# Tuning a minibinder against a Magnetospirillum HMA domain-containing protein

The target is an HMA domain-containing protein from Magnetospirillum.

Target sequence: MTHAPLPRRLILALDSAADPTTLARVAAIAGIAEISPNDDGRRVTLSYDLNRATLGELEPLLTAAGLVLSRRRLHRWRRGWAAFQDDNIRSNTRLRHQCCCTPPDQR

Starting minibinder: QEYEEIKRRIQAQLELLYMAAERFIRRIRAAAGGSAEAEEVIREIKYEMRQVYRIYWQLLQQFQQQQ

The two are predicted to dock like this:
């Protein structure tokens, strides 16, 4: 729709470097504004519009495009935390009240 | 007035999120003991909290503009 974008940017750790074909496929996903690899190729900076997608919705699409997200416990926890924050923000953008402030726990 | 209610709700949400982030950081440190990986993740969480603050502030300003 014609709402102003809510830019969201996250650094995602990878288990293997993403090639240019994978990056191009990710950049074509609805809601994604940009994906940029860092110097060592083991991280990408993902920019997206929170009005169009949350990390939780994007994660399976990223995997389907060929992005190999890190399976390390702290990196999984980090993504869970980010997804929780995305859901919290989105529920508040619609002026509907939700009480879901507890972050994901262990792993 | 509806704006003031939304503002109070956003401020309460931010306070809860800051407290939750603090607990999450403590759990990361308990699990990883200050490793380079853990400290990098913690830096990302802290930086991200500033981003979330700005997003909520933008939402409040957008709502005020609609009033």
């Amino acid at each position: 729709m014609t709402h102003a974008p809510l830019p969201r940017r996250l650094i995602l750790a990878l288990d293997s470097a993403a090639d240019p074909t994978t990056l191009a496929r990710v950049a074509a996903i609805a809601g994604i504004a940009e994906i940029s690899p860092n110097d060592d190729g083991r991280r990408v900076t993902l920019s997206y519009d929170l009005n169009r997608a949350t990390l939780g919705e994007l994660e399976p699409l990223l995997t389907a495009a060929g992005l190999v997200l890190s399976r390390r416990r702290l990196h999984r926890w980090r993504r869970g935390w980010a997804a929780f924050q995305d859901d919290n923000i989105r529920s508040n953008t619609r002026l509907r009240h939700q009480c879901c402030c507890t972050p994901p726990d262990q792993r | 007035q509806e704006y003031e209610e939304i503002k109070r709700r956003i401020q309460a949400q931010l306070e809860l999120l800051y407290m939750a982030a603090e607990r999450f950081i403590r759990r990361i440190r308990a699990a990883a003991g200050g490793s380079a990986e853990a400290e990098e993740v913690i830096r990302e969480i802290k930086y991200e909290m500033r981003q979330v603050y700005r997003i909520y502030w933008q939402l409040l300003q957008q709502f005020q503009q609609q009033q």

All structures and changes in binding described here are computed predictions, and none has been confirmed by measurement.

## Helix 2 opposite the target's R78

Round 1 tests E48I, and the takeaway is that predicted binding deteriorates sharply. In the starting design, E48 on the binder's second helix rests against target L10 and forms a salt bridge with target R78. With isoleucine there, the binder cannot be placed reliably on the target. A hydrocarbon side chain offers arginine no countercharge, which may explain the loss. The starting design stays.

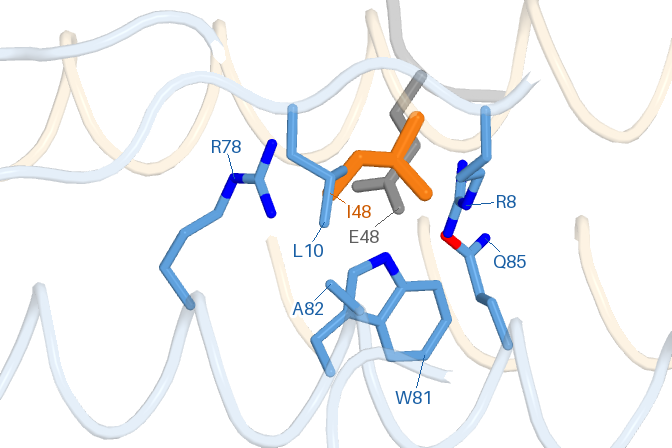
E48I overlaid on the earlier design's pose near target R8, L10 and R78, with the old side chain gray, the new one orange and target residues blue. Each close-up shows one of several predicted models, with close polar atoms joined by dashes; the text follows the consensus of the predictions, so the two can differ.

If the binder is given I28V/E48Y in round 2, it is expected to bind much worse. Valine shortens a helix 1 side chain that touches target L74, while tyrosine removes the charge facing R78. Again no dependable binding geometry emerges. Either mutation could contribute, and neither is kept.

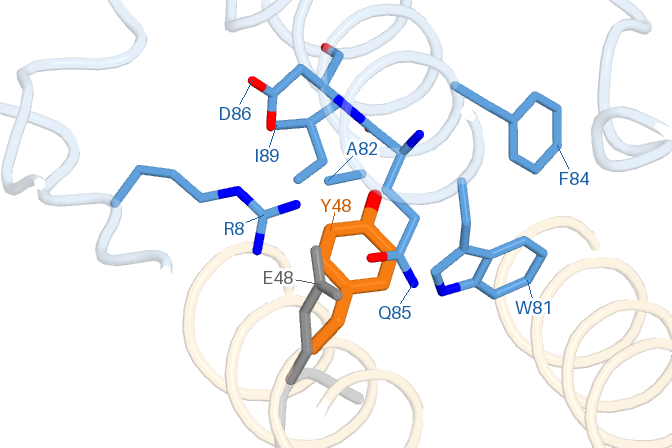
E48Y overlaid on the earlier design's pose near target W81, Q85 and I89.

In round 3, the E48Y/F63W form is predicted to perform worse than the starting design. The binder shifts on the target: Y48 lies against W81, Q85 and I89 instead of pairing with R78, and position 63 moves from L95 to C99. Binder Q13 also loses its hydrogen bond to target N88. The new aromatic contacts apparently do not repay what is lost, and the pair is dropped.

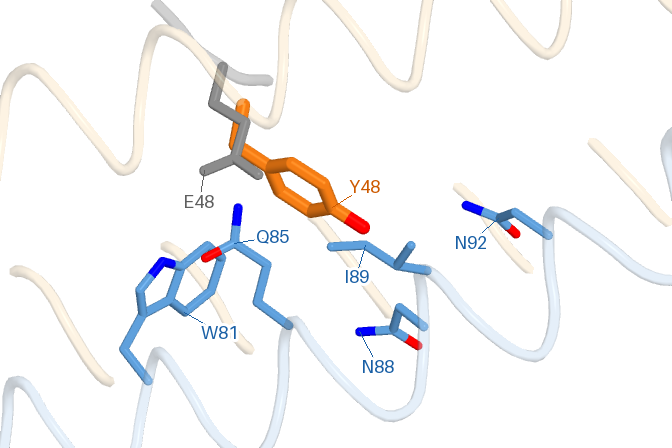
E48Y near target W81, Q85 and I89, with the old binder overlaid on the new pose.

## Facing the target's Q85, N88 and N92

With L17Q introduced in round 4, predicted affinity rises. The helix 1 leucine sits against target F84 and N88. Glutamine keeps the F84 contact and adds a hydrogen bond to Q85. Nearby, binder E48 gains a hydrogen bond to target W81 while leaving L10. This patch mixes an aromatic ring with amides, so it plausibly suits a side chain with a nonpolar stem and a polar tip. L17Q becomes the best design so far.

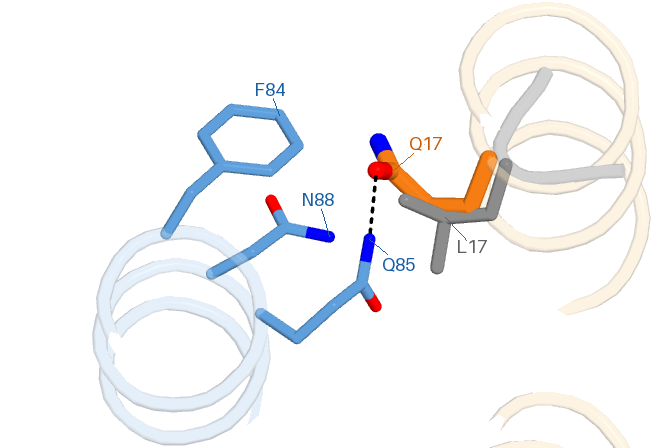
L17Q beside target F84, Q85 and N88.

Carrying Y56N/L59I in round 5, the modelled complex appears more stable than the best design so far. On helix 2, Y56 leans on target I89 and N92 and hydrogen-bonds to N88 and N92; the smaller asparagine keeps just the bond to N92. I59 retains leucine's contact with target L6 and adds N92 and T93. Binder I10 and Q13 now reach N92 too, suggesting that both helices settle more closely around it. The mutations share the credit, and both are carried forward with L17Q.

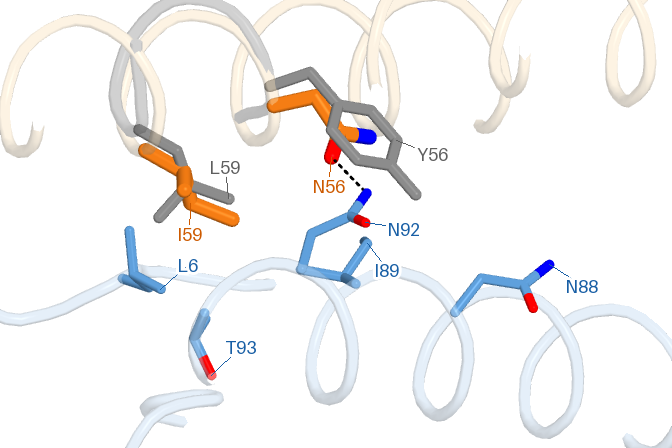
Y56N and L59I among target L6, N88, I89, N92 and T93.

## The binder's N-terminus and the length of helix 2

For Q1S in round 6, the takeaway is that predicted binding holds steady. Neither glutamine nor serine makes a lasting contact from this terminal position, so there is little to gain or lose. Q1 stays.

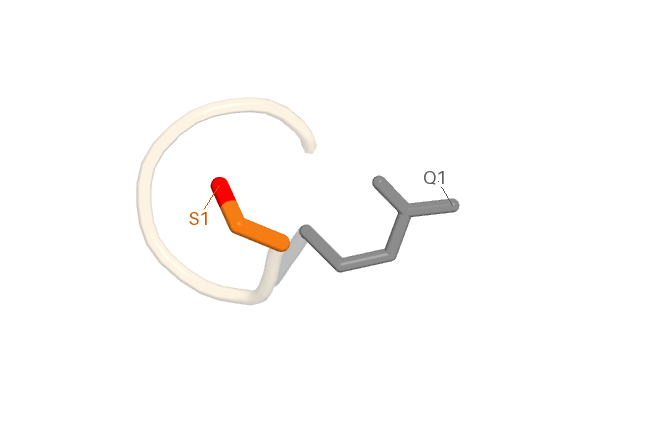
Q1S, with no target residue close enough to draw.

Given V41I in round 7, the binder is expected to bind about as well as before. Valine touches target R78, and the larger isoleucine also reaches L74 and H75. However, binder E44 stops packing against R78, and binder A31 loses a backbone hydrogen bond to target R73. The gains and losses may cancel, and V41 is retained.

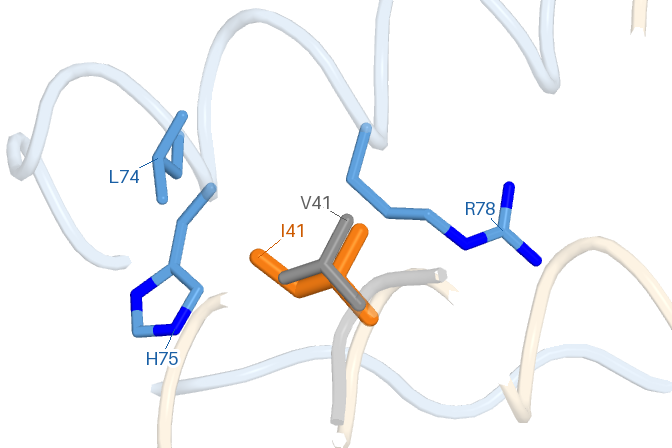
V41I beside target L74, H75 and R78.

In round 8, the V41T/V52T form is predicted to perform worse than the best design so far. Each mutation swaps a methyl group for a hydroxyl. T41 still touches target R78, while T52 keeps I89, gives up Q85 and hydrogen-bonds to R8. Binder Q17 loses its F84 contact and a hydrogen bond it has been making to N88. A hydroxyl may be costly in a packed site, though either position could be responsible. Both valines stay.

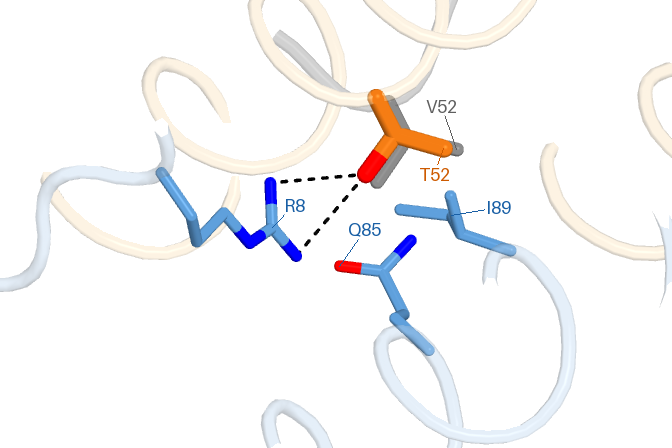
V52T beside target R8, Q85 and I89.

With A38Y/E44M introduced in round 9, predicted affinity falls. Position 38 only grazes target L74, whether alanine or tyrosine. E44 forms salt bridges with target R43 and R78, which methionine exchanges for packing against I11, H75 and R78. Losing charge beside these arginines is the likelier cause, although E44M is not tested alone. The pair is discarded.

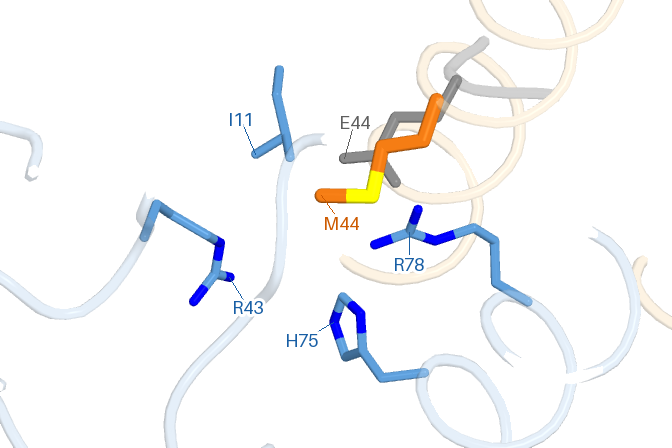
E44M among target I11, R43, H75 and R78.

Carrying N56V/Q62E in round 10, the modelled complex appears far less stable than the best design so far. Valine cannot keep the hydrogen bond from position 56 to target N92, and binder Q13 loses its bond to N92 as well. Binder Q17 loses its F84 contact and its bond to N88. E62, like the glutamine it replaces, only skims target A4 and R96. The disrupted polar network is a plausible cause, but the added charge cannot be ruled out. Neither mutation is kept.

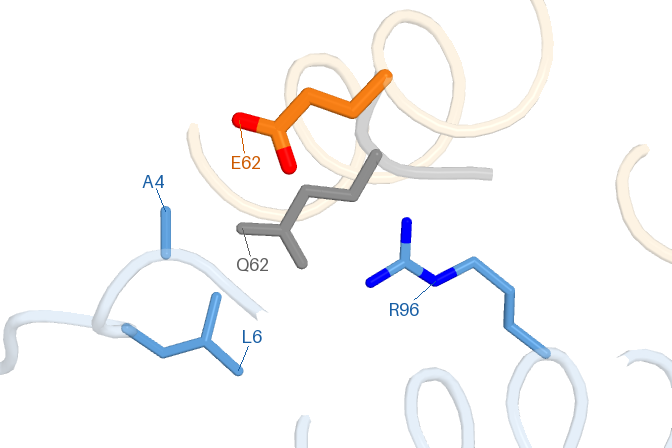
Q62E near target A4, L6 and R96.

## Between the target's R8 and R78

For E48D/Q62R in round 11, the takeaway is that predicted binding is about unchanged. In the best design so far, E48 forms salt bridges with target R8 and R78. The shorter aspartate preserves both, though it lets go of W81 and A82. R62 reaches the backbone of target A4 and P5. Charge may matter more than length at position 48, but the variant offers no advantage and is set aside.

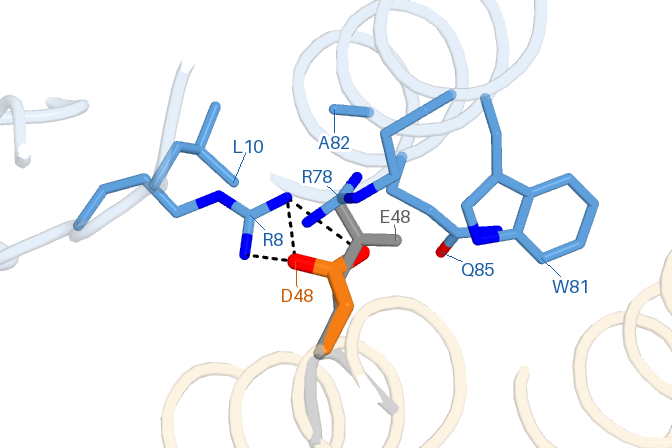
E48D among target R8, R78, W81 and A82.

If the binder is given R9E/E48S in round 12, it is predicted to bind worse. Binder position 9 hardly meets target L95 with either charge. S48 hydrogen-bonds to target R8 and R78 but cannot form salt bridges, and binder Q17 loses its contacts with F84, Q85 and N88. Neutral hydrogen bonds seem a poor substitute for the carboxylate, though the charge reversal on helix 1 may also contribute. The pair is dropped.

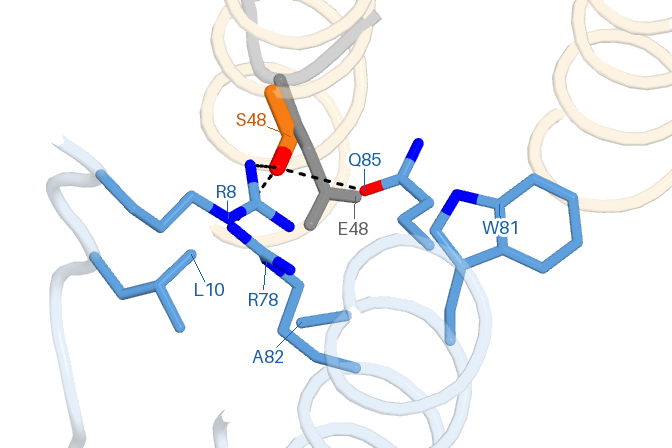
E48S among target R8, R78, W81 and A82.

## The helix ends and the target's R8 patch

In round 13, the Y3F form is predicted to perform on a par with the best design so far. Position 3, early in helix 1, has no persistent target contact with or without its hydroxyl. Y3 stays.

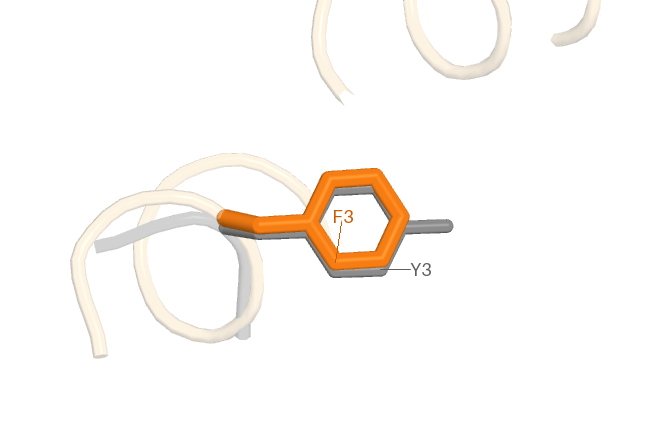
Y3F, with no target residue close enough to draw.

With Q62R introduced alone in round 14, predicted affinity holds steady. Glutamine only brushes the target, whereas arginine lies against A4 and hydrogen-bonds to the backbone of A4 and P5. Bonds to a terminal loop may do little more than replace bonds to water. The mutation is not kept, but its lack of effect suggests that E48D is itself tolerated in round 11.

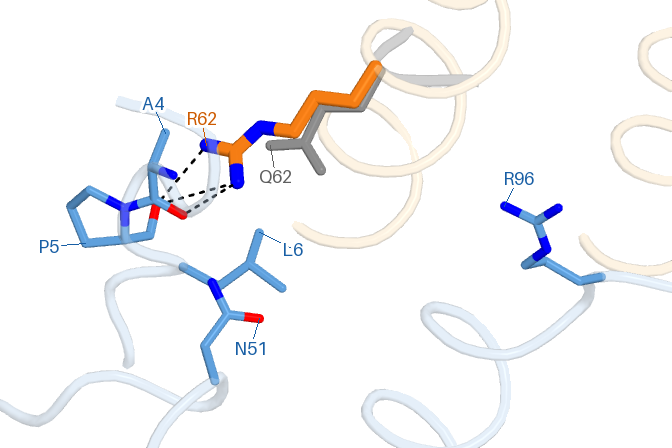
Q62R beside target A4, P5 and L6.

Carrying V41I/Q62R in round 15, the modelled complex appears as stable as the best design so far. I41 again extends to target L74 and H75, and R62 again engages the A4–P5 backbone. R62 also touches target L6, while binder Q58 stops doing so. The added contacts bring no net predicted gain even in combination, and the pair is set aside.

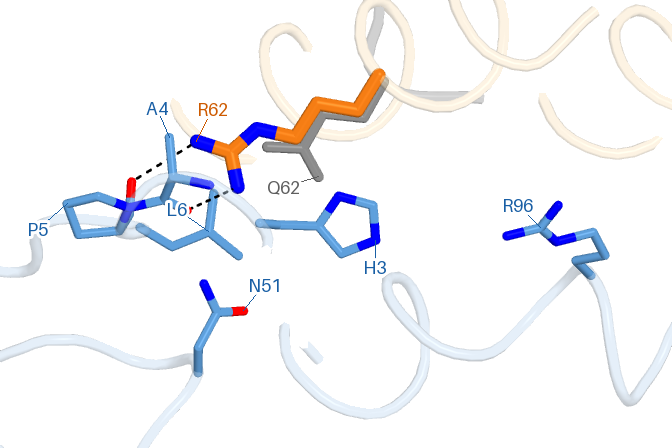
Q62R beside target H3, A4, P5 and L6.

For Q62N in round 16, the takeaway is no real change in predicted binding. The shorter amide gives up glutamine's faint contacts with target A4, L6 and R96. Since neither gaining nor losing contact here shifts the outcome, position 62 seems peripheral. Q62 stays.

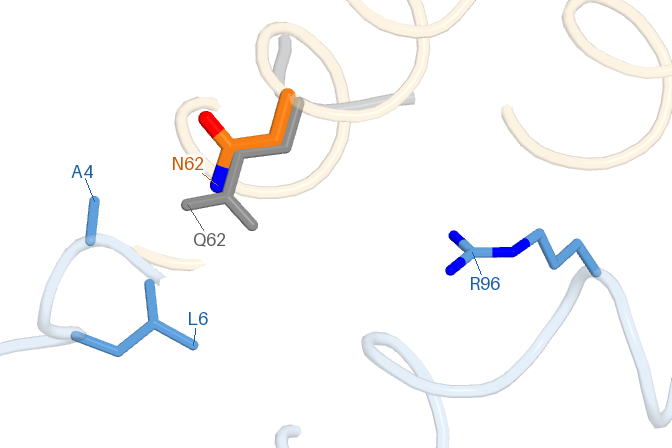
Q62N near target A4, L6 and R96.

Given E2W in round 17, the binder is expected to bind no differently. Glutamate scarcely reaches target C99, while tryptophan rests on R96. An aromatic ring can pair well with arginine, but at this helix end the contact may be too exposed to matter. E2 is retained.

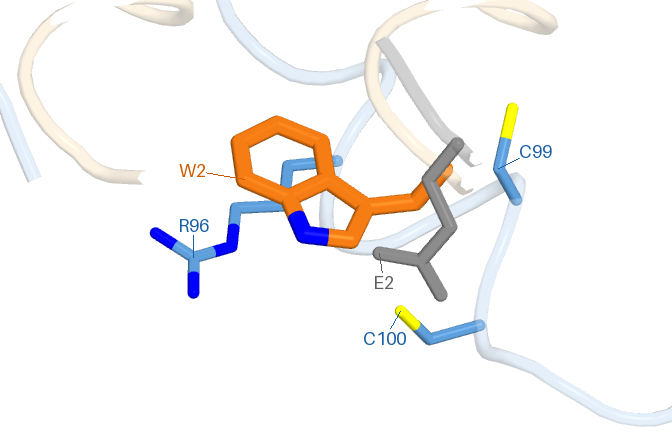
E2W near target R96, C99 and C100.

In round 18, the Y3F/E48N form is predicted to perform worse than the best design so far. F3 still makes no lasting contact and has little effect alone, which points to E48N. Asparagine hydrogen-bonds to target R8 and Q85, but the salt bridges to R8 and R78 are gone. Aspartate is nearly the same shape and is tolerated, so the missing negative charge is the likely cause. Neither mutation is kept.

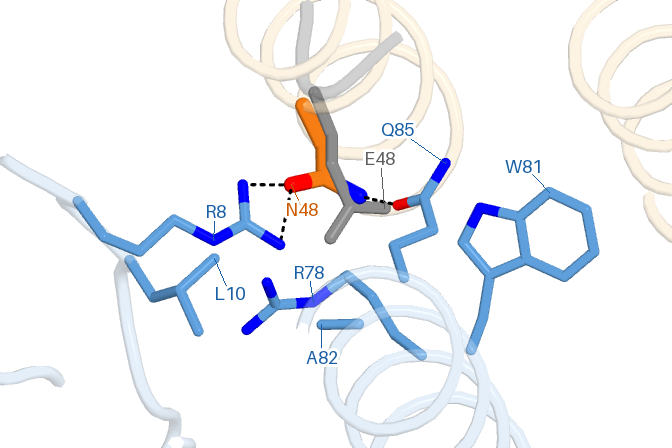
E48N among target R8, R78 and Q85.

With Q58D/I59V introduced in round 19, predicted affinity falls steeply. Binder Q58 hydrogen-bonds to the backbone of target P5 and lies against L6, whereas aspartate makes no steady contact. V59 keeps T93 but loses L6 and N92. Shortening both side chains seems to loosen this end of helix 2 from the target, though their separate effects are unknown. The pair is discarded.

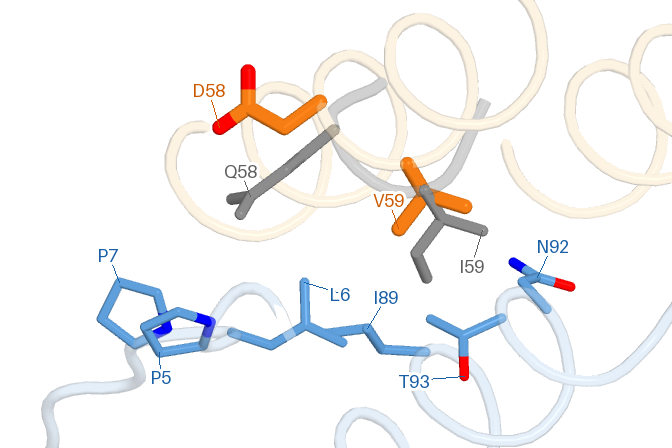
Q58D and I59V near target P5, L6, N92 and T93.

## The interface as a whole

The best design overall is L17Q/Y56N/L59I from round 5. It is predicted to bind far better than the starting design, and its interface is modelled with confidence.

Final sequence: QEYEEIKRRIQAQLELQYMAAERFIRRIRAAAGGSAEAEEVIREIKYEMRQVYRINWQILQQFQQQQ

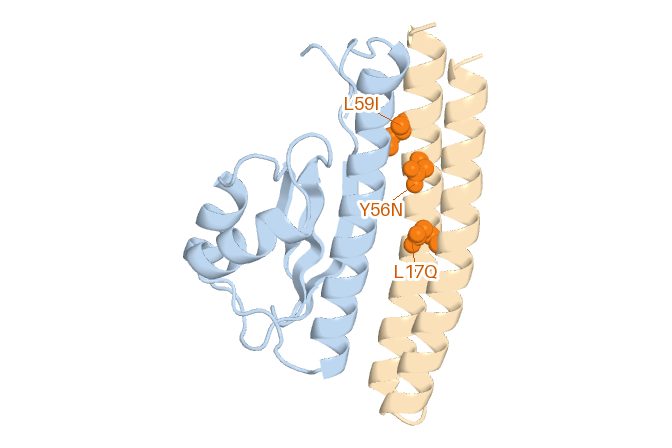
The final complex, with the target pale blue, the binder pale orange and side chains that differ from the start shown as orange spheres.

The predictions favor a binder that answers the target's arginines with acids. The clearest case is position 48, where glutamate or aspartate pairs with target R8 and R78, and every variant with an uncharged residue fares worse. Binder E44 seems to serve R43 and R78 similarly, while E37 and E40 pair with R72 and R43.

Along the target helix bearing Q85, N88 and N92, the predictions favor amides at binder positions 17 and 56, alongside Q13. Binder Q58 and I59 provide the reach to meet target L6. Nonpolar side chains supply the surrounding packing: valine or isoleucine at 41, valine at 52, and A20, A21, F24 and I45 against target W81, although that last group is untested.

The changes to avoid are neutralizing position 48 and, on the weaker evidence of paired mutations, removing the acid at 44, making 56 nonpolar, putting hydroxyls at 41 and 52, or shortening 58 and 59. The mutations tried alone at binder positions 1, 2, 3 and 62 bring no predicted benefit, even when they add contacts.